Tuning an antibody Fv against an XRE family regulator

The target is an XRE family transcriptional regulator from Bacillota, possibly a single domain of it: MKRYYNTKGSAERIRQLRKRSHVTQSMLAEQANISVDTVKRLERGNEGSVNVLLAIADVYDVSLDYLVGCEDAAR

The starting antibody Fv has these variable domains: VH: EVQLVESGAEVKKPGSSVKVSCKASGGPFSKIELTWVRQAPGQGLEWVGGFVPVFDIRNYAQKFQGRVTITADESTSTAYMELTSLTSEDTAVYYCARVNLQLSGGLDPWGQGTLVTVSS VL: DIQLTQSPSSLSASVGDRVTITCQASQDISTYLNWYQQKPGKAPNLLIYDASTLHTGVPSRFRGSGSGTDFTFTISSLQPEDIATYYCQQSYEPFVTFGQGTRLEIK

Here is the predicted structure of the unmutated complex.
Amino acid sequence: MKRYYNTKGSAERIRQLRKRSHVTQSMLAEQANISVDTVKRLERGNEGSVNVLLAIADVYDVSLDYLVGCEDAAR
Amino acid sequence: EVQLVESGAEVKKPGSSVKVSCKASGGPFSKIELTWVRQAPGQGLEWVGGFVPVFDIRNYAQKFQGRVTITADESTSTAYMELTSLTSEDTAVYYCARVNLQLSGGLDPWGQGTLVTVSS
Amino acid sequence: DIQLTQSPSSLSASVGDRVTITCQASQDISTYLNWYQQKPGKAPNLLIYDASTLHTGVPSRFRGSGSGTDFTFTISSLQPEDIATYYCQQSYEPFVTFGQGTRLEIK
Repeated sequence: MKRYYNTKGSAERIRQLRKRSHVTQSMLAEQANISVDTVKRLERGNEGSVNVLLAIADVYDVSLDYLVGCEDAAR
Repeated sequence: EVQLVESGAEVKKPGSSVKVSCKASGGPFSKIELTWVRQAPGQGLEWVGGFVPVFDIRNYAQKFQGRVTITADESTSTAYMELTSLTSEDTAVYYCARVNLQLSGGLDPWGQGTLVTVSS
Repeated sequence: DIQLTQSPSSLSASVGDRVTITCQASQDISTYLNWYQQKPGKAPNLLIYDASTLHTGVPSRFRGSGSGTDFTFTISSLQPEDIATYYCQQSYEPFVTFGQGTRLEIK
């Protein structure tokens, strides 16, 4: 299966990871050391740089594959 | 591999408090989101509350708000759940479990459970 | 809060039967629904996450499906070791919610 950056799936996962812990966009931005505008753009489905996505993945301790919306990061 | 070991069984009197522990190993404590789920004899699973270390956030079920406090000691990789004003209805096995975000928030692993018995 | 209603509350089946358990959420939770097996005296054990993904080491006779509000858990050919109580759990909100459980017995 060919993996790709699914920006819509990524946005949904980032939003869900944040909301399930009662974390605001500002709180995520602070913890990931990125701007709030970057978090907002990602949650609207815009592409993020690899380093931004890695920072968010590190905050939640998930794989980059999971965060970019890949169907099966555990497979 | 994350492992969770809980404190031993406790017998308490009504009106007192209990503090159960959950020691995590197999990963950095700051990356191990923990939750408590209890089960009264013959009953189903009931969420009590959880702890998100990276954000220092605690969430408590409405039923337990005001009676439960979750704390943590990073130096020992141990989280604690304290429940106050105990009644016989609080008799249950108290499980800690890791919330695994890679598994879509599935609870894995679970501790072995701490039996808390509240009796006069 | 999200409420999860499991059906049935209990059931008996014979070895080899197909077993079906349902879980209905009070609101759309996408695929954020997980399934657990609990044997007496033991902690629950994660079987299926994200509605349909089998956890590592789980036998292929276990299957999950659904999205939105309606979810199904199936054992394709019941085995004696499958005697347990089964729970669904939502991971959509921070307030963890479990279904009331389904007790499965062998006839």

Heavy and light chain residues carry the prefixes H: and L:, and target residues have none. Numbering runs sequentially along each chain, without an antibody numbering scheme. All structures and binding effects here come from computation, and none has been measured.

The site is largely helical, with adjoining loops. At the start, H:Phe55 rests on Val23, Gln31, Val59 and Tyr60, and H:Leu101 lies against Leu17, Arg20 and Tyr60. H:Glu33 forms a salt bridge with Arg20, H:Lys31 meets Asp58 and Asp61, and H:Gln102 hydrogen bonds to Ser63. The light chain reaches Gln16, Arg20 and His22. Each variant is built on and compared with the working design, the best one so far.

The first variant is H:Asn59Ser/H:Arg98Leu, replacing residues that only graze His22 and Asp61, respectively. Computed binding goes down sharply. Neither new residue holds a steady contact, and H:Gln102 loses its hydrogen bond to the Ser63 side chain. Removing a positive charge near Asp61 may hurt, but the two mutations cannot be separated.

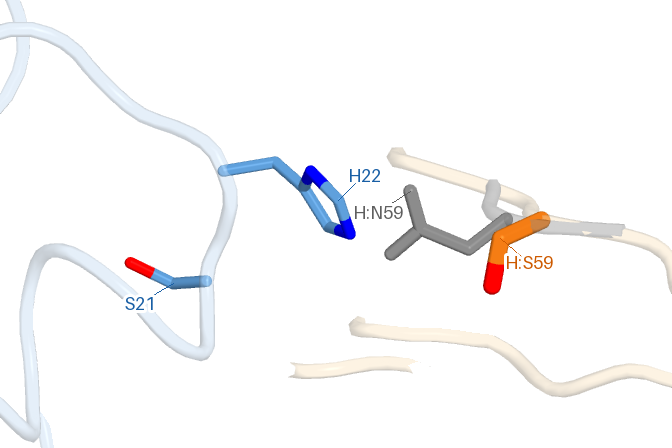
H:Asn59Ser near Ser21 and His22, with the old side chain gray, the new one orange and target residues blue, as in all close-ups. These views use one predicted model apiece and draw its polar contacts as dashes; only those that persist from model to model count as bonds in the text.

H:Leu101Phe/L:Tyr92Lys changes the CDR-H3 leucine lying on Leu17, Arg20 and Tyr60, and a CDR-L3 tyrosine that both packs against Gln16 and bonds to it through the backbone. Predicted binding is reduced. Phenylalanine touches the same residues as leucine, while lysine keeps the backbone bond but loses the packing. That loss could account for the result, although the bulkier ring may share the blame.

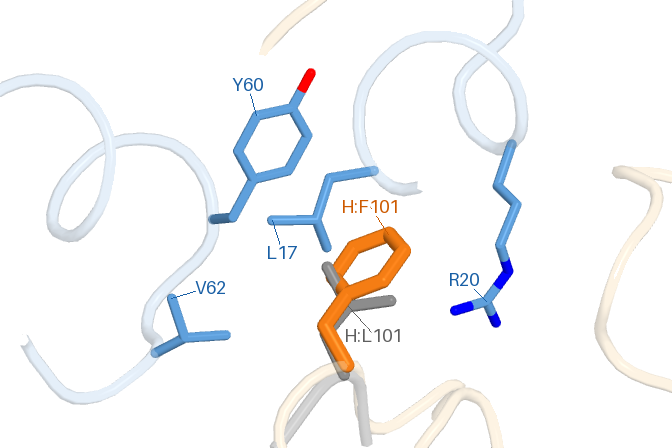
H:Leu101Phe beside Leu17, Arg20, Tyr60 and Val62.

L:Glu93Gly removes a CDR-L3 side chain that just brushes Arg20. Predicted affinity rises, and this variant becomes the working design. Glycine is just as marginal a partner for Arg20, so the contacts do not explain the gain. Possibly the glutamate's charge was poorly accommodated here, despite the nearby arginine.

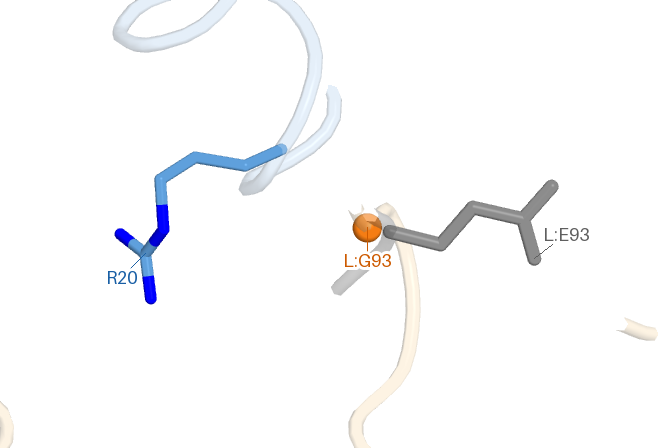
L:Glu93Gly near Arg20.

In H:Gln102Glu/L:Gly93Glu, the CDR-H3 glutamine that bonds to the backbone and side chain of Ser63 turns acidic, and the glycine near Arg20 reverts. The modelled interaction gets much weaker. H:Glu102 keeps both bonds and packs on Tyr66, while L:Glu93 finds no steady partner. Undoing the earlier gain probably contributes, and a negative charge may also be unwelcome beside a target loop that includes Asp61.

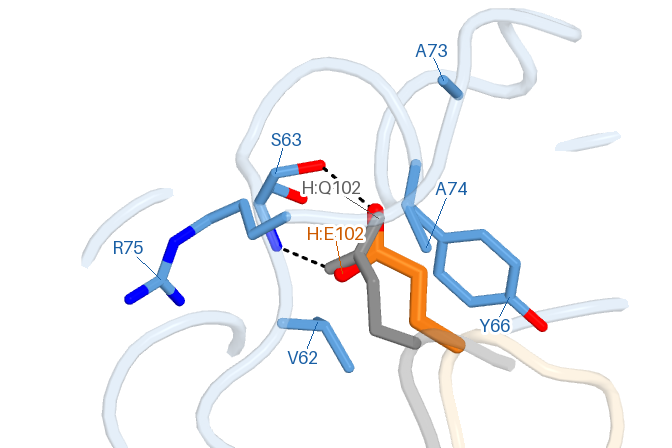
H:Gln102Glu with Val62, Ser63, Tyr66, Ala73, Ala74 and Arg75.

L:Tyr32Met/L:Ser91Arg alters two neighbours of Gln16: the CDR-L1 tyrosine leans on it, and the CDR-L3 serine bonds to it through the backbone. Predicted affinity falls steeply. Methionine touches Gln16 and Arg20, and the new arginine packs against and hydrogen bonds to Arg20, but the backbone bonds from L:91 and L:Tyr92 to Gln16 disappear. Plausibly the loop is pushed out of place, and crowding two arginines together may add a cost.

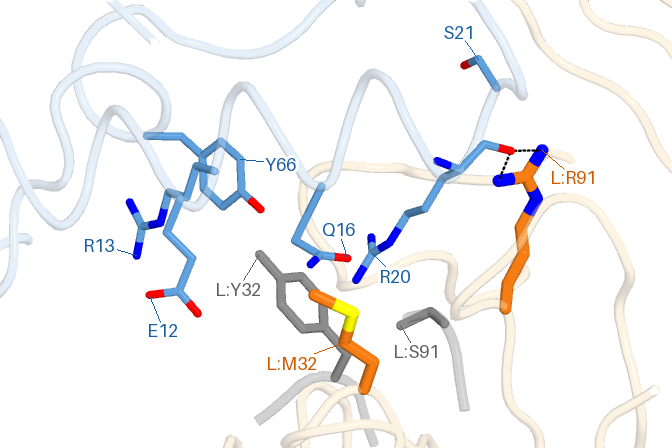
L:Tyr32Met/L:Ser91Arg among Glu12, Arg13, Gln16, Arg20, Ser21 and Tyr66.

Next comes L:Tyr92Glu/L:Pro94Ala, in which the tyrosine has its backbone bond to Gln16 and the proline sits against His22. Computed binding drops a long way. Both contacts survive, and the glutamate adds a salt bridge with Lys19, but H:Glu33 loses its bridge with Arg20. One ion pair has been traded for another, and this variant alone cannot say which mutation is costly.

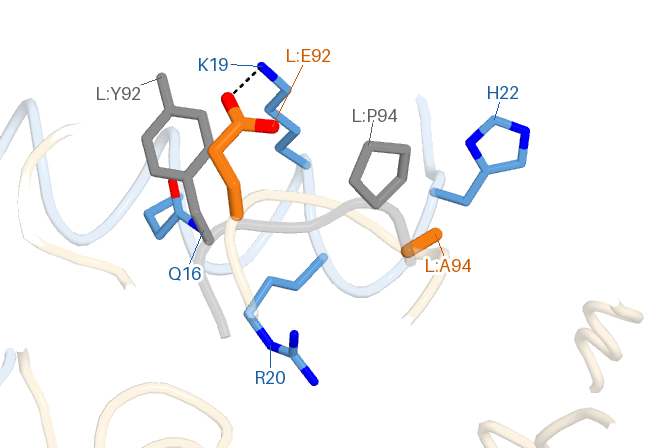
L:Tyr92Glu/L:Pro94Ala with Gln16, Lys19, Arg20 and His22.

L:Tyr49Thr shortens a framework residue that makes only glancing contact with Ala74. The modelled interaction weakens. Threonine has no steady contact with the target. So small a change in contacts explains little, though the ring may help support the neighbouring loops.

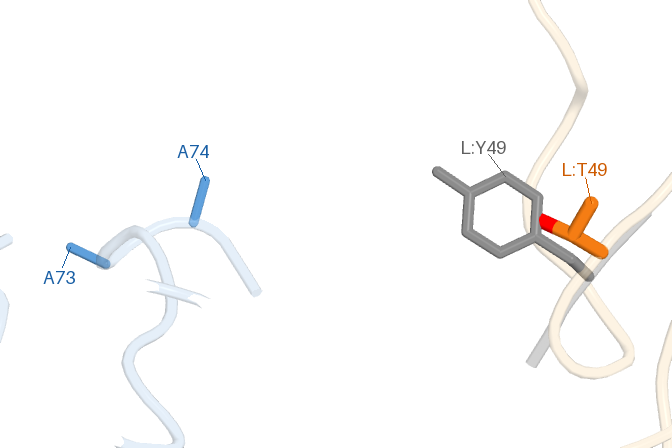
L:Tyr49Thr near Ala73 and Ala74.

L:Tyr92Glu now appears alone, at the position whose backbone bonds to Gln16. Predicted binding is greatly reduced. Again the Lys19 salt bridge forms and the one between H:Glu33 and Arg20 breaks, so the glutamate is enough to cause a large loss without L:Pro94Ala. An exposed ion pair competes with water and is probably a poor substitute for the aromatic ring.

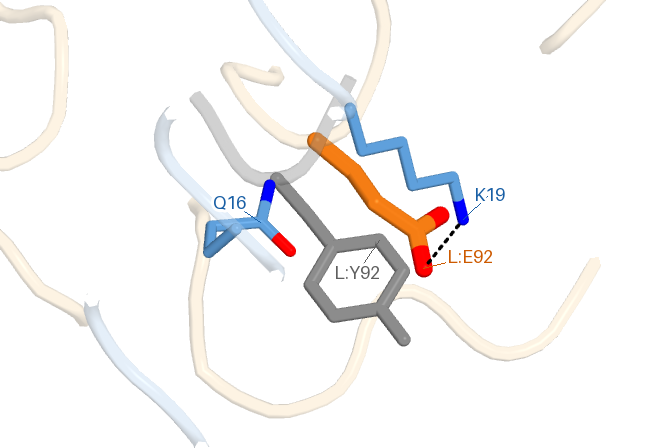
L:Tyr92Glu beside Gln16 and Lys19.

H:Phe55Ser/H:Leu101Ile changes two hydrophobic residues. In the working design, the CDR-H2 phenylalanine covers Val23, Met27, Leu28, Gln31, Val59 and Tyr60, and the leucine meets Leu17, Arg20 and Tyr60. Computed binding goes far down. Serine offers only a hydrogen bond to the Ser21 backbone, while isoleucine leaves Arg20 and adds Val62 and Tyr66. Emptying the broad, mostly nonpolar patch beneath the phenylalanine is the likeliest cause, though it is not tested alone.

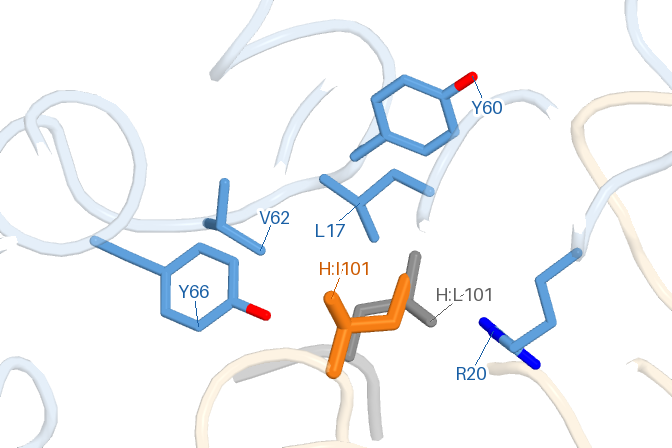
H:Leu101Ile with Leu17, Arg20, Tyr60, Val62 and Tyr66.

H:Lys31Arg keeps the charge of a CDR-H1 residue that bonds to the Asp58 backbone and rests against Asp61. Predicted affinity falls. The new arginine and H:Arg98 both form salt bridges with Asp61, but the Asp58 bond is gone. Lysine's compact amino group seems to suit that backbone site better than a broad guanidinium does.

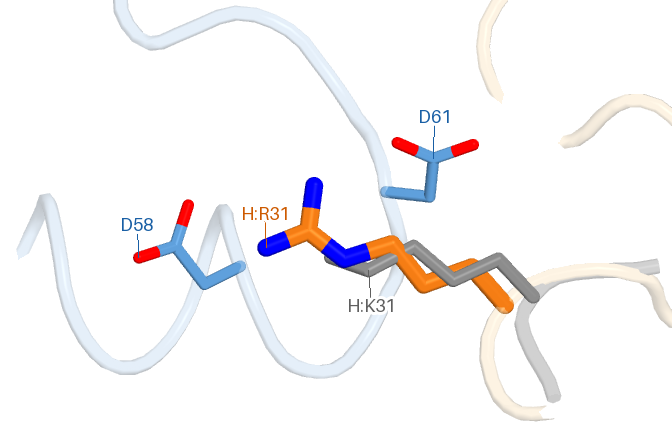
H:Lys31Arg beside Asp58 and Asp61.

H:Phe55Lys/H:Gln102Lys places lysines at the ring covering the Val23 and Tyr60 patch and at the glutamine bonded to Ser63. Predicted binding is severely reduced. The model cannot place this variant on the target with confidence, so no new contacts can be read. Burying a charge in a nonpolar patch would be expensive, but either mutation could be responsible.

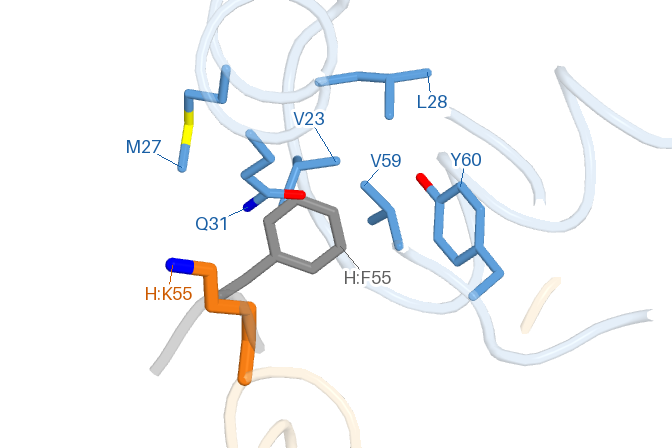
H:Phe55Lys with Val23, Met27, Leu28, Gln31, Val59 and Tyr60.

H:Leu101His/L:Pro94Ala replaces the leucine against Leu17, Arg20 and Tyr60 and the proline against His22. Computed binding goes up, and both mutations join L:Glu93Gly in the working design. Histidine retains the packing and adds a hydrogen bond to Arg20, while alanine still touches His22. Arg20 also gains a bond from the H:Ser104 backbone as it loses H:Glu33, and H:Arg98 pairs with Asp61. A ring that can both pack and hydrogen bond appears well matched to this partly polar spot, though the pair does not isolate its contribution.

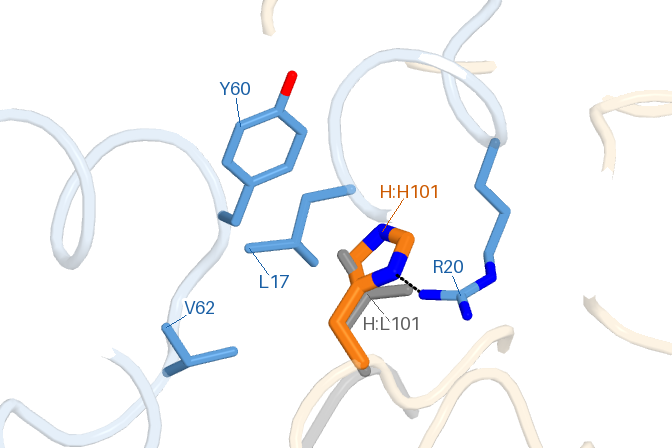
H:Leu101His beside Leu17, Arg20, Tyr60 and Val62.

L:Gly93Gln restores a side chain where glycine lightly skims Lys19 and Arg20. Predicted binding is essentially unchanged, and the glycine stays. Glutamine skims the same two residues. Since it resembles glutamate in size, the earlier gain here may owe more to removing charge than to glycine's flexibility.

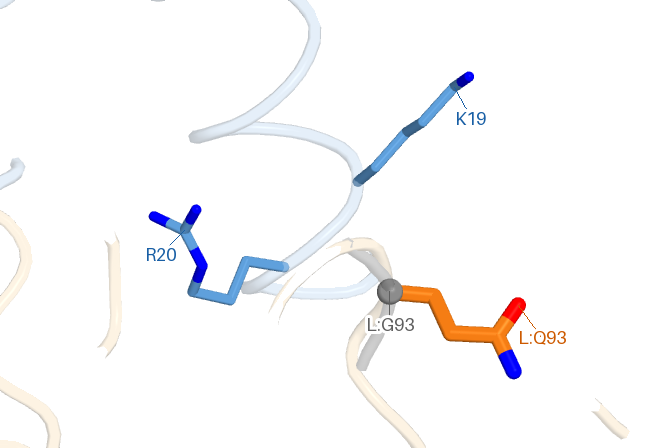
L:Gly93Gln near Lys19 and Arg20.

H:His101Leu reverts the residue that packs on Leu17, Arg20 and Tyr60 and hydrogen bonds to Arg20, leaving L:Ala94 in place. The modelled interaction becomes far weaker. Leucine packs on the same residues, but Arg20 loses its bonds to both this position and H:Ser104. This isolates the histidine as important in the working design, probably because it organizes polar partners around Arg20.

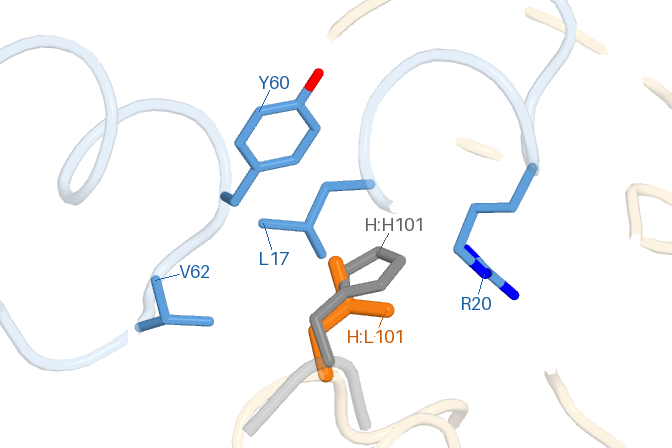
H:His101Leu with Leu17, Arg20, Tyr60 and Val62.

L:Tyr49Asp/L:Leu54Asp changes the framework tyrosine at the fringe of Asp72 and Ala74, and a CDR-L2 leucine with no steady target contact. Computed binding goes down. L:Asp49 forms a salt bridge with Arg75, and L:Asp54 stays out of contact. A bridge to the target's terminal residue may be worth little, and as with threonine, the tyrosine ring may be missed.

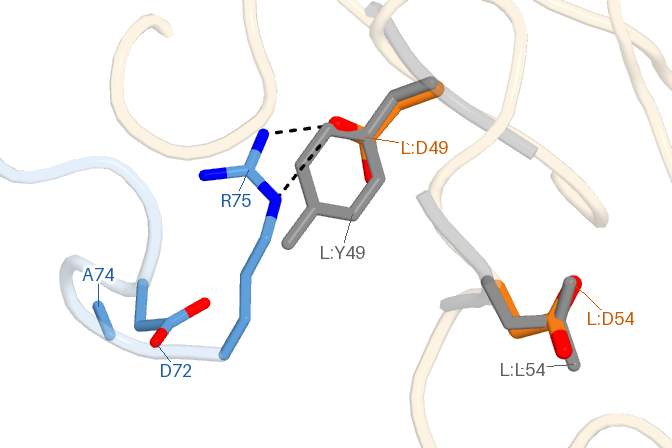
L:Tyr49Asp/L:Leu54Asp near Asp72, Ala74 and Arg75.

H:His101Asp puts an acid in place of the ring that contacts Leu17, Arg20 and Tyr60. Predicted affinity falls heavily. The antibody adopts a different pose, with the aspartate pairing with Arg15 and lying close to the like-charged Glu12. Although an acid might seem a natural partner for Arg20, it probably cannot replace the packing on Leu17 and Tyr60.

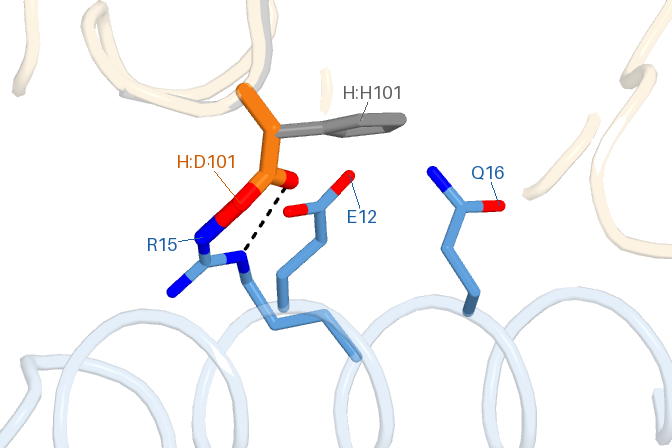
H:His101Asp with Glu12, Arg15 and Gln16, the old binder laid onto the new pose.

H:Lys31Tyr swaps in an aromatic ring for the lysine that bonds to the Asp58 backbone and touches Asp61. The modelled interaction is much weaker. Tyrosine still touches Asp61 but, like arginine, loses the Asp58 bond. It also gives up the positive charge beside two aspartates, which may explain its larger penalty.

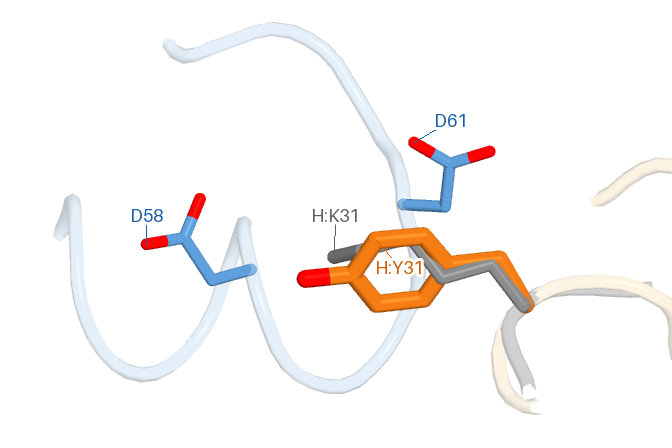
H:Lys31Tyr beside Asp58 and Asp61.

The best design overall carries H:Leu101His/L:Glu93Gly/L:Pro94Ala. Its predicted binding is greatly improved over the start, and its interface is modelled with confidence.

Its sequences are: VH: EVQLVESGAEVKKPGSSVKVSCKASGGPFSKIELTWVRQAPGQGLEWVGGFVPVFDIRNYAQKFQGRVTITADESTSTAYMELTSLTSEDTAVYYCARVNHQLSGGLDPWGQGTLVTVSS VL: DIQLTQSPSSLSASVGDRVTITCQASQDISTYLNWYQQKPGKAPNLLIYDASTLHTGVPSRFRGSGSGTDFTFTISSLQPEDIATYYCQQSYGAFVTFGQGTRLEIK

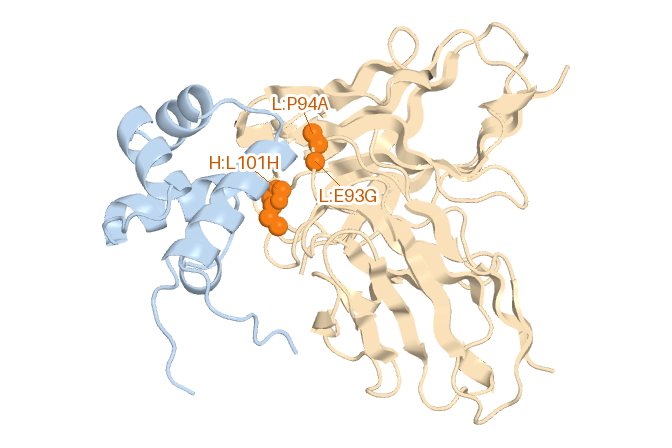
The whole final complex, with the target pale blue, the binder pale orange and side chains that differ from the start as orange spheres.

For this target, the predictions favor histidine at H:101, packing on Leu17 and Tyr60 while bonding to Arg20, which also engages the backbones of H:Ser104 and L:Ser91. They favor keeping a large hydrophobic ring at H:55 over Val23, Leu28, Val59 and Tyr60, and a neutral glutamine at H:102 for Ser63, though these were only changed in pairs. The acidic edge suits lysine at H:31 for the Asp58 backbone, with H:Arg98 facing Asp61. On the light chain, the models prefer tyrosines at L:32 and L:92 against Gln16, tyrosine at L:49, and an uncharged residue at L:93. Alanine at L:94 is compatible, with no benefit of its own demonstrated.

The predictions argue against acids at H:101, L:92 and L:93, against small or charged replacements for H:Phe55, and against giving up ring packing or a backbone hydrogen bond for a new salt bridge.